The site on this target, a calcineurin-like phosphoesterase domain-containing protein from Dothideomycetes incertae sedis, poses a problem of mixed chemistry. Its helices and loops put proline, leucine and isoleucine close to acidic side chains and backbone polar groups. A nanobody has to cover the greasy parts without stripping water from polar atoms and leaving them unpaired. All structures and effects described here come from computation, with no experimental measurement.

Target sequence: MCLLGDIGLAKDEGLFIFLEKLLAGTPNLKIFYVMGNHEPYQISIQDTQSGFSAFEKSMTHQYDHRFILLDRKRFDSNETITVLGCTLWTSIMPSEILTVSSRLTDWNEIRGIKGWSVDDHLNAHKEDLTWLNQEVQKTNQTEPDRQIAILTYHSLATDPTANNSAHTGNDVKLGFVTDLSSQSCWTNPQVKLWAFGHNHYSCSYRDEANGKLVVSN

Starting nanobody (VHH): QVQLQESGGGLVQAGGSLRLSCAKSGRTFSNIVWGWFRQAPGKEREFVAAIYGKEGITNYADSVKGRFTILRDKGMNTAYLQMNSLEPEDTAVYYCAALPSDKGDPRYELFWGQGTQVTVSS

Computed backbone of the complex, before any changes:
């Protein structure tokens, strides 16, 4: 079972009680959990990471490692399949920062993530993407026969519902914002599946150019 | 508290140029996302240009690319919009927007200016 963010708030003990009940009530169930942008709401990123890490350690002993937190983490399901997971966050253009009201909530001190700035968001995306690319490159160089599944909360840098004609313009984009189409985590043929959490729609399709399965839940 | 004031609007002939300024008063911030928006009569407010980050990452609406340039000062107190090759379709009220993004005091609130009129005559 893949829980790809926005399941509940990390400040709410009810979330962890629910997760434990799933493990206790379903023998042999393995849960892969990716934190979304709502899990840290009304607390800090650091407190959220600590809470989930403590829960994972507690569940590893009692439930035979059946709860797996994917916060820049590699998990080898078997000799042939590697799972990589992180929140990913978003590559955000300046216009999106100013116009997307749901992103403004994340930066709200009361309702959103405590102590979380626009710069922290953009840096979190950069760090997650860098880690993801590095792990895929290492696997390609040292373990070329492995198949990779990527689990994230946020989708690819280009919104799957976005009109692709707007991205063929003549303008040069500089610096911080990168197109995922050139990233090794997308282009590497060992990456067979990319699943992401998204509250707005469900999709399942195979990319014709590279054959990868893309799944949203 | 934080207030934005636009200036530099006015009447200009088609093909002309204007430079808009947006002055921020109040608290100093180490980083701001600056934007320019415009609203023509009977139309919704639309995005024009934005700039953020230490490297000065920019993006523009397609209708203004190559003609308009967004700039800012190092002190994060003033943003500019250099508008060249103006067309009658650029006639609108132009608004400055700012989102401060300082770490440690994250009262992240989007601030708007009062607007400045730009009129381009044919």

Numbering runs sequentially along each chain, without an antibody scheme. Every mutation is in the binder and is made on the current lead, initially the starting nanobody.

## Design 1: Two CDR3 positions

p.Pro106Ala + p.Leu110Phe comes out behind in the prediction. In the current lead, binder Pro106 rests against target Glu109, while binder Leu110 only grazes target Leu98. Alanine frees the backbone and phenylalanine adds bulk, so either could unsettle the loop. The variant has no reliable modelled placement to show which.

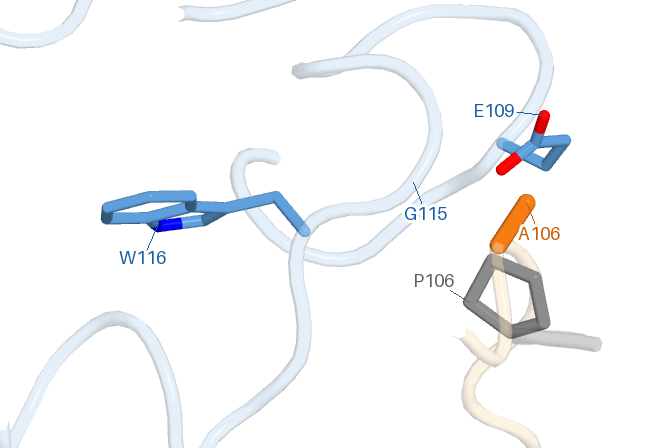
p.Pro106Ala near target Glu109, Gly115 and Trp116, with the old side chain in gray, the new one in orange and target residues in blue. Here and below, any dashes link polar atoms that lie close in one sampled model; only those that persist from model to model count as bonds in the text.

## Design 2: Leucine for aspartate

With p.Asp105Leu, predicted binding is reduced. Binder Asp105, in CDR3, has no consistent target contact, and the variant's position on the target is uncertain. The swap removes a charge and adds a greasy side chain, but the contacts do not explain the loss.

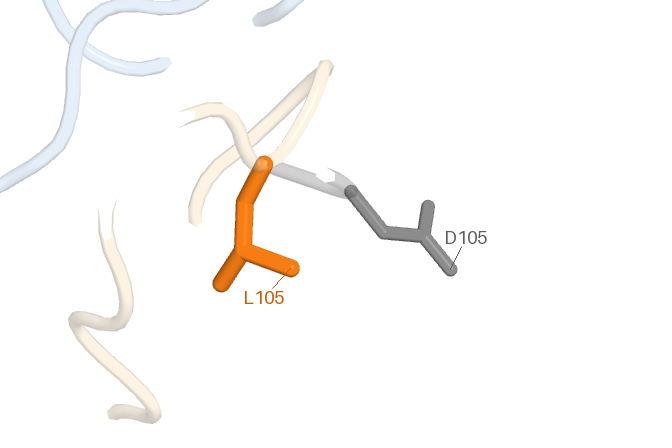
p.Asp105Leu, with no target residue near enough to draw.

## Design 3: Larger residues in CDR1 and CDR2

p.Gly35Glu + p.Ile57Phe scores below the current lead. Binder Gly35 in CDR1 just reaches target Leu98, and binder Ile57 in CDR2 lies against target Pro94. No dependable complex emerges for the variant. A carboxylate beside leucine could be costly, as could a rigid ring in place of isoleucine.

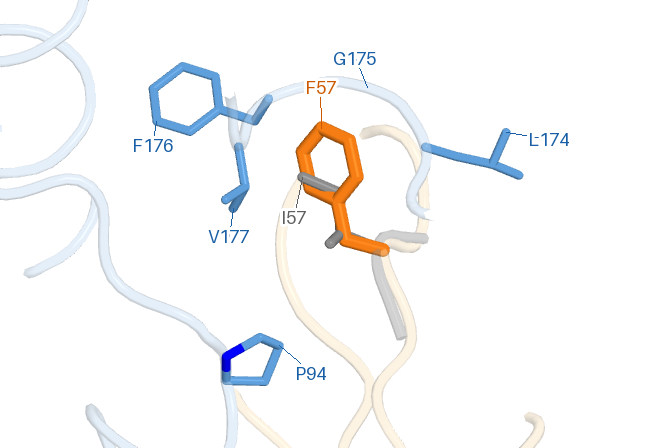
p.Ile57Phe with target Pro94 and the stretch from Leu174 to Val177.

## Design 4: Changing polarity

p.Thr58Ile + p.Leu99Glu gives a predicted loss. Binder Thr58 in CDR2 only brushes target Met93, whereas binder Leu99 in CDR3 makes a hydrophobic contact with target Leu104. Putting a charge into that leucine pair is a plausible penalty, though the mutations are not separated and their new contacts are uncertain.

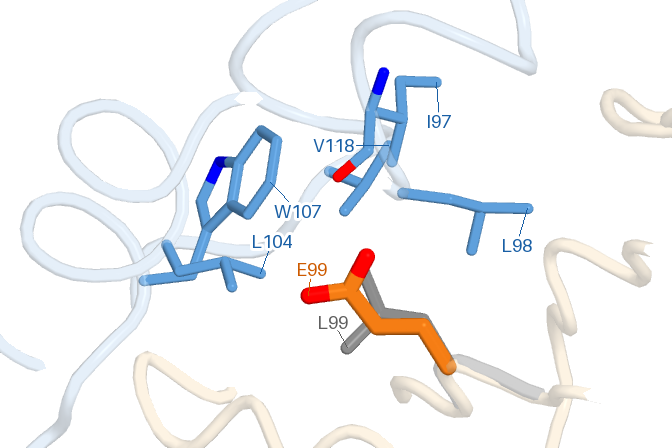
p.Leu99Glu among target Ile97, Leu98, Leu104, Trp107 and Val118.

## Design 5: A hydroxyl in CDR2

Predicted binding is weaker with p.Tyr52Phe. Binder Tyr52 sits against target Pro94 and Leu122, and phenylalanine keeps that ring, yet the variant cannot be placed with confidence. The deleted hydroxyl has no modelled hydrogen bond to the target, so the cause remains open.

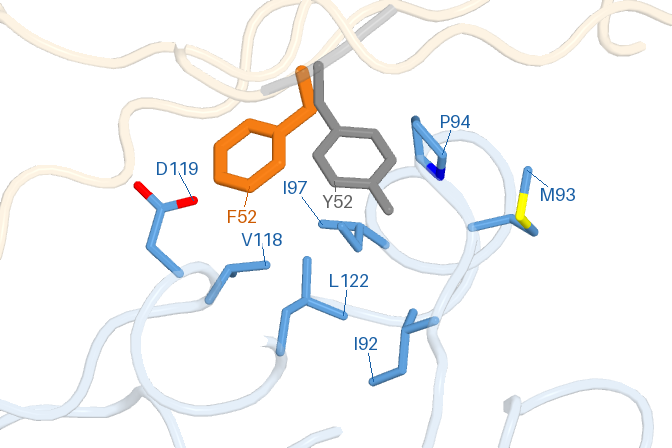
p.Tyr52Phe amid target residues including Ile92, Pro94, Ile97, Asp119 and Leu122.

## Design 6: Two hydrophobic substitutions

p.Ala50Leu + p.Lys103Phe falls behind in the prediction. Binder Ala50 in CDR2 touches target Pro94, and binder Lys103 in CDR3 forms a salt bridge with target Asp120. The new geometry is unresolved, but phenylalanine cannot form that ion pair, and leucine may overfill a space suited to a methyl group.

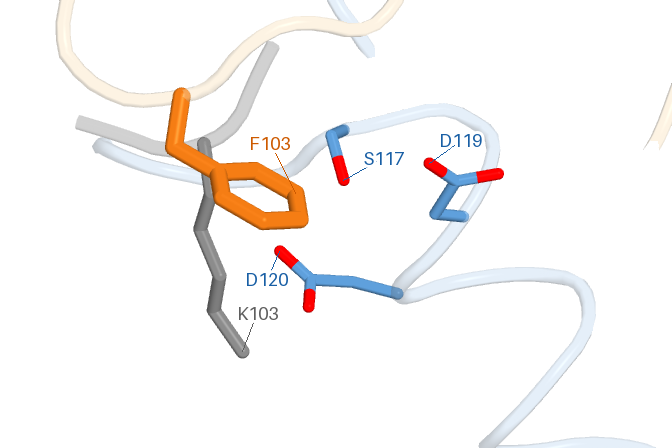
p.Lys103Phe beside target Ser117, Asp119 and Asp120.

## Design 7: One shorter side chain, one longer

For p.Ile57Ser + p.Asp102Glu, predicted binding is reduced. Serine offers less nonpolar surface than binder Ile57 presents to target Pro94. Binder Asp102 in CDR3 hardly reaches target Ser117, and glutamate preserves its charge. Lost packing is a reasonable guess, with no trustworthy complex to confirm it.

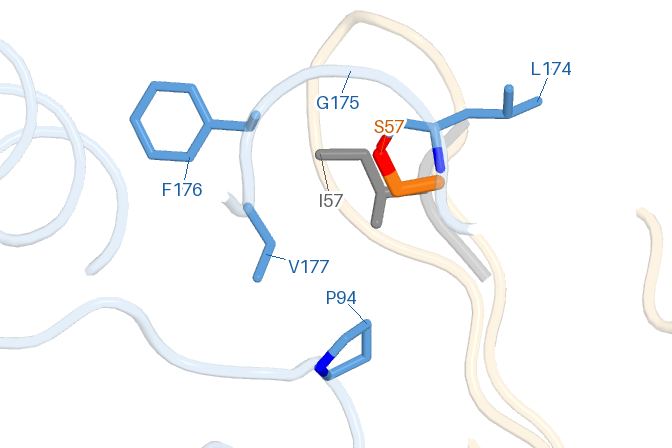
p.Ile57Ser near target Pro94 and residues Leu174 through Val177.

## Design 8: Methionine and asparagine

p.Ile57Met + p.Pro106Asn scores below the current lead. The original binder residues contact target Pro94 and Glu109, respectively, and where their replacements settle is unclear. Both swaps add flexibility, one in the side chain and one in the backbone, which may make the interface costlier to organize.

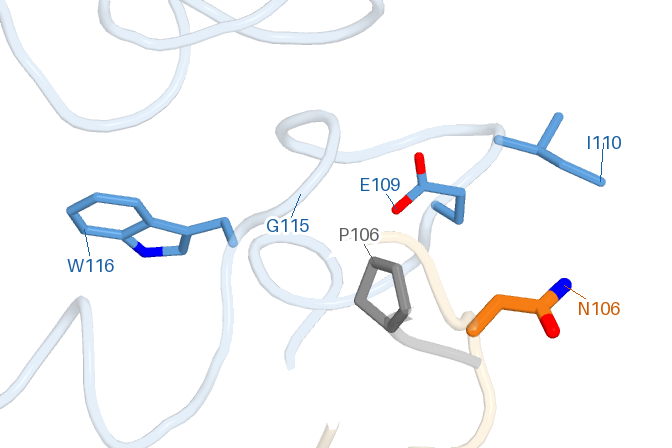
p.Pro106Asn with target Glu109, Ile110, Gly115 and Trp116.

## Design 9: CDR1 and CDR3 together

p.Gly35Ala + p.Pro106Ile + p.Tyr108Phe is a predicted loss. It adds a methyl group near target Leu98, replaces the proline against target Glu109, and takes the hydroxyl from binder Tyr108, which lies on target Trp107 and Ser117. With three changes and no convincing bound arrangement, none can be singled out.

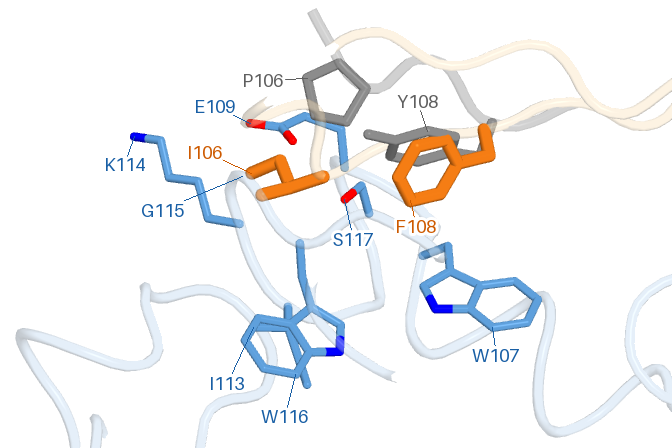
p.Tyr108Phe + p.Pro106Ile near target residues including Trp107, Glu109, Trp116 and Ser117.

## Design 10: Valine for isoleucine

p.Ile57Val comes out behind in the prediction. Valine keeps the branching of binder Ile57 but has one carbon fewer to offer target Pro94, and its placement is uncertain. This isolated change, along with the phenylalanine, serine and methionine designs, suggests that isoleucine's particular size and shape suit the spot.

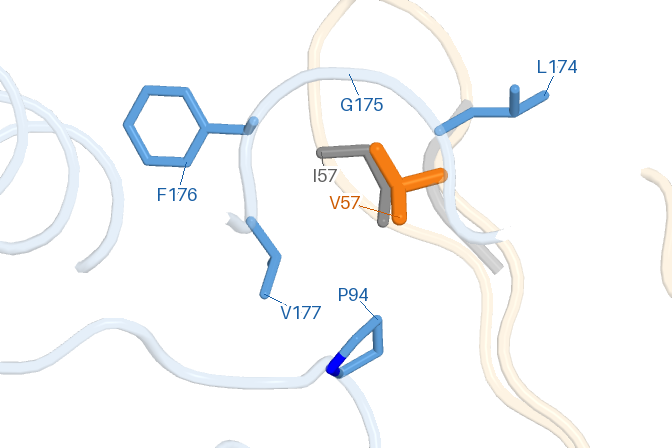
p.Ile57Val alongside target Pro94, Leu174, Gly175, Phe176 and Val177.

## Design 11: A charge reversal

p.Lys103Glu makes predicted binding weaker. The binder lysine that pairs with target Asp120 becomes an acid, with target Asp119 also nearby. Although the variant has no reliable placement, a lost salt bridge would fit both this result and the earlier phenylalanine design. The starting nanobody remains the current lead.

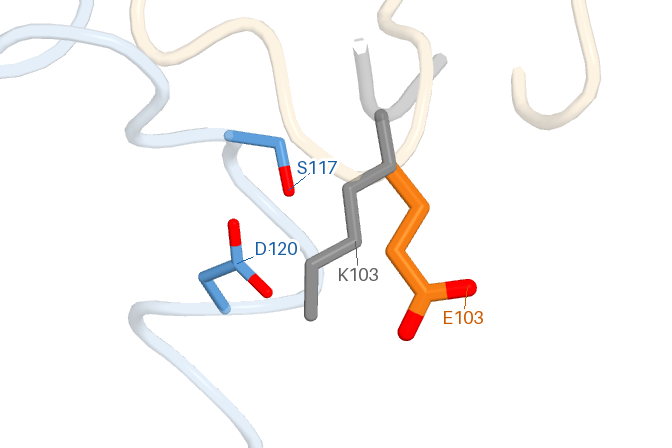
p.Lys103Glu next to target Ser117 and Asp120.

## Design 12: Alanine and threonine

With p.Tyr52Ala + p.Pro106Thr, predicted binding is improved, and this becomes the current lead. Binder Ala52 retains target Pro94 but gives up Leu122, while binder Thr106 still meets target Glu109. Elsewhere, binder Glu55 gains a salt bridge to target Lys126, and binder Val33 loses contact with target Pro94.

Removing the large ring may let CDR2 settle differently, which phenylalanine would not have allowed. That is an inference, since the threonine could also contribute.

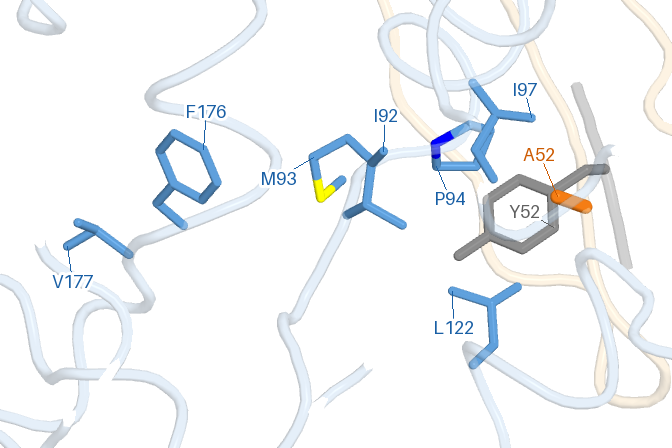
p.Tyr52Ala among target residues including Ile92, Met93, Pro94, Ile97 and Leu122.

## Design 13: A branch and an amide

p.Ala50Ile + p.Asp105Asn scores far below the current lead. Binder Ala50 contacts target Pro94, while binder Asp105 now skims target Trp107 and Glu109. The variant yields no credible complex. Crowding at binder position 50 would fit the earlier leucine design too, though neither design isolates it.

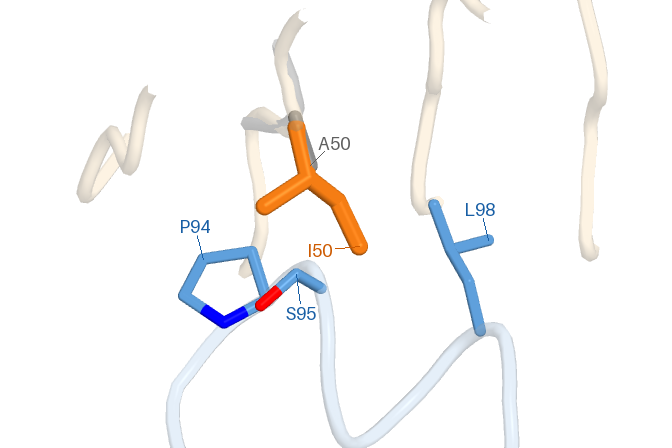
p.Ala50Ile facing target Pro94, Ser95 and Leu98.

## Design 14: Three CDR2 positions

p.Ala50Ser + p.Thr58Phe + p.Asn59Ile produces a large predicted loss. Binder Asn59 lies against target Met93 and hydrogen bonds to both the backbone and side chain of target Ser95. An isoleucine side chain cannot make those bonds. Serine also brings polarity next to target Pro94, and phenylalanine adds bulk where binder Thr58 makes only glancing contact. The new arrangement is uncertain, and all three may matter.

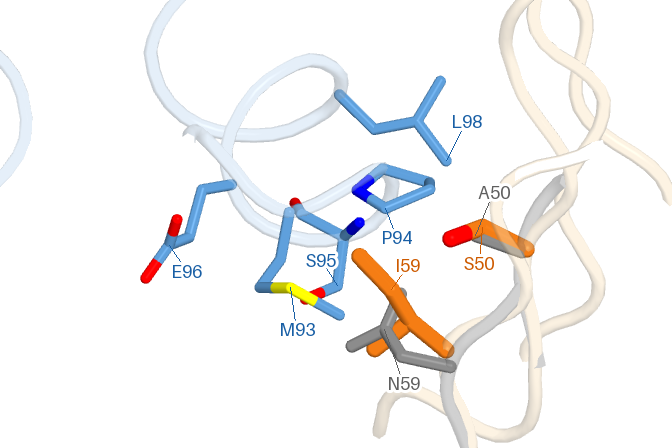
p.Asn59Ile + p.Ala50Ser with target Met93, Pro94, Ser95, Glu96 and Leu98.

## Design 15: Amide to acid

p.Asn59Asp leaves predicted binding essentially unchanged and is not carried forward. Binder Asp59 preserves the contact with target Met93 and both hydrogen bonds to Ser95, and it also touches Pro94. Binder Lys54 picks up a contact with target Asp119. Aspartate resembles asparagine in shape and also accepts hydrogen bonds, which probably explains the tolerance.

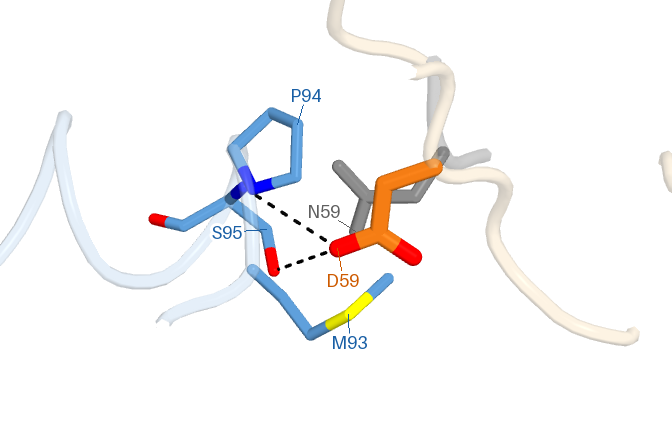
p.Asn59Asp beside target Met93, Pro94 and Ser95.

## Design 16: CDR2 and CDR3 together

Predicted binding is stronger with p.Gly53Tyr + p.Asn59Asp + p.Thr106Pro, and all three pass into the current lead. Binder Gly53 scarcely reaches target Asp119 and Leu122. Its replacement, Tyr53, nestles against target Ile97, Val118, Asp119 and Leu122 and hydrogen bonds to the backbone of target Ile92. Tyrosine suits such a mixed surface, with a ring to cover carbon atoms and a hydroxyl to pair with a polar group.

Binder Asp59 keeps both bonds to target Ser95. The restored binder Pro106 trades threonine's contact with target Glu109 for one with target Ile110 and a backbone hydrogen bond to target Asn108. Since aspartate alone is neutral, tyrosine is an appealing explanation, but its effect is not isolated.

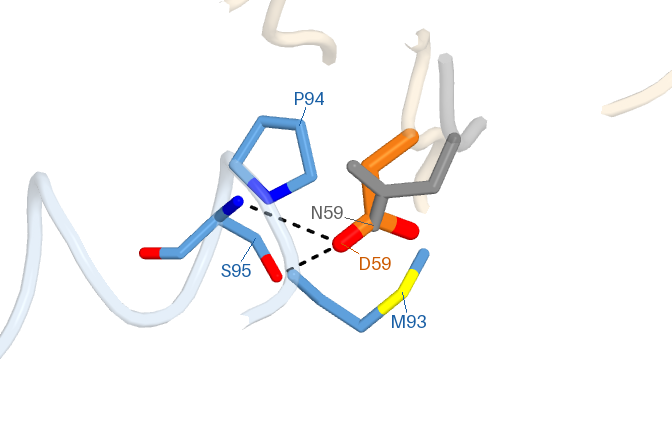
p.Asn59Asp in this design, with target Met93, Pro94 and Ser95.

## Design 17: Revisiting position 105

p.Asp105Leu comes out ahead in the prediction and is kept. Like the aspartate, binder Leu105 only skims target Trp107 and Glu109, so the differences lie elsewhere. Binder Leu99 gains contact with target Leu98, binder Pro106 forms a backbone-to-backbone hydrogen bond with target Glu109, and binder Tyr108 bonds to the backbone of target Val118. Binder Asn31 loses its hydrogen bond to target Asp119.

The leucine may act indirectly by shifting CDR3. The same mutation is a predicted loss in the starting nanobody, so its value depends on the surrounding sequence.

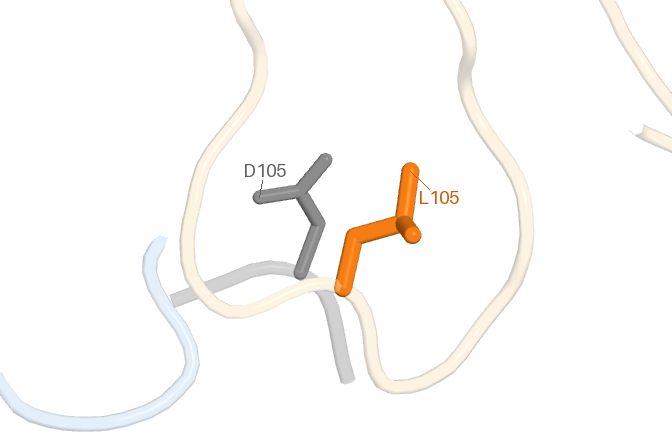
p.Asp105Leu in this design, with no target residue close enough to show.

## What this target wants

Design 17 is the overall best, with predicted binding far stronger than the starting nanobody's and a confidently modelled interface. Its net changes are p.Tyr52Ala + p.Gly53Tyr + p.Asn59Asp + p.Asp105Leu.

Final sequence: QVQLQESGGGLVQAGGSLRLSCAKSGRTFSNIVWGWFRQAPGKEREFVAAIAYKEGITDYADSVKGRFTILRDKGMNTAYLQMNSLEPEDTAVYYCAALPSDKGLPRYELFWGQGTQVTVSS

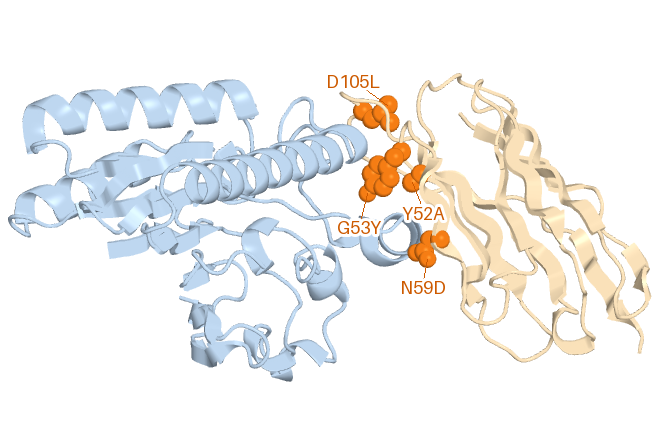
The final complex, with the target in pale blue, the binder in pale orange and side chains that differ from the start as orange spheres.

The predictions favor closely fitted nonpolar cover from target Pro94 to Thr99. Binder Ala50, Ala52 and Ile57 surround the proline, while binder Val33, Leu99 and the framework residues Phe37 and Phe47 extend the cover along that helix. A small residue at binder position 52 goes well with tyrosine at 53, which spans target Ile97, Val118 and Leu122 and bonds to the target backbone.

Around that core, they favor matched polar partners: asparagine or aspartate at binder position 59 for target Ser95, lysine at 103 for target Asp120, and glutamate at 55 for target Lys126, although that glutamate is never varied. Binder Pro106 and Tyr108 tie CDR3 to the target backbone, and leucine at 105 helps only in the background with the remodelled CDR2.

The predictions argue against shortening binder Ile57 or reversing the charge of binder Lys103. Less directly, from combined mutations, they also disfavor bulk at binder position 50, acids at 35 or 99, and a side chain at 59 that cannot hydrogen bond.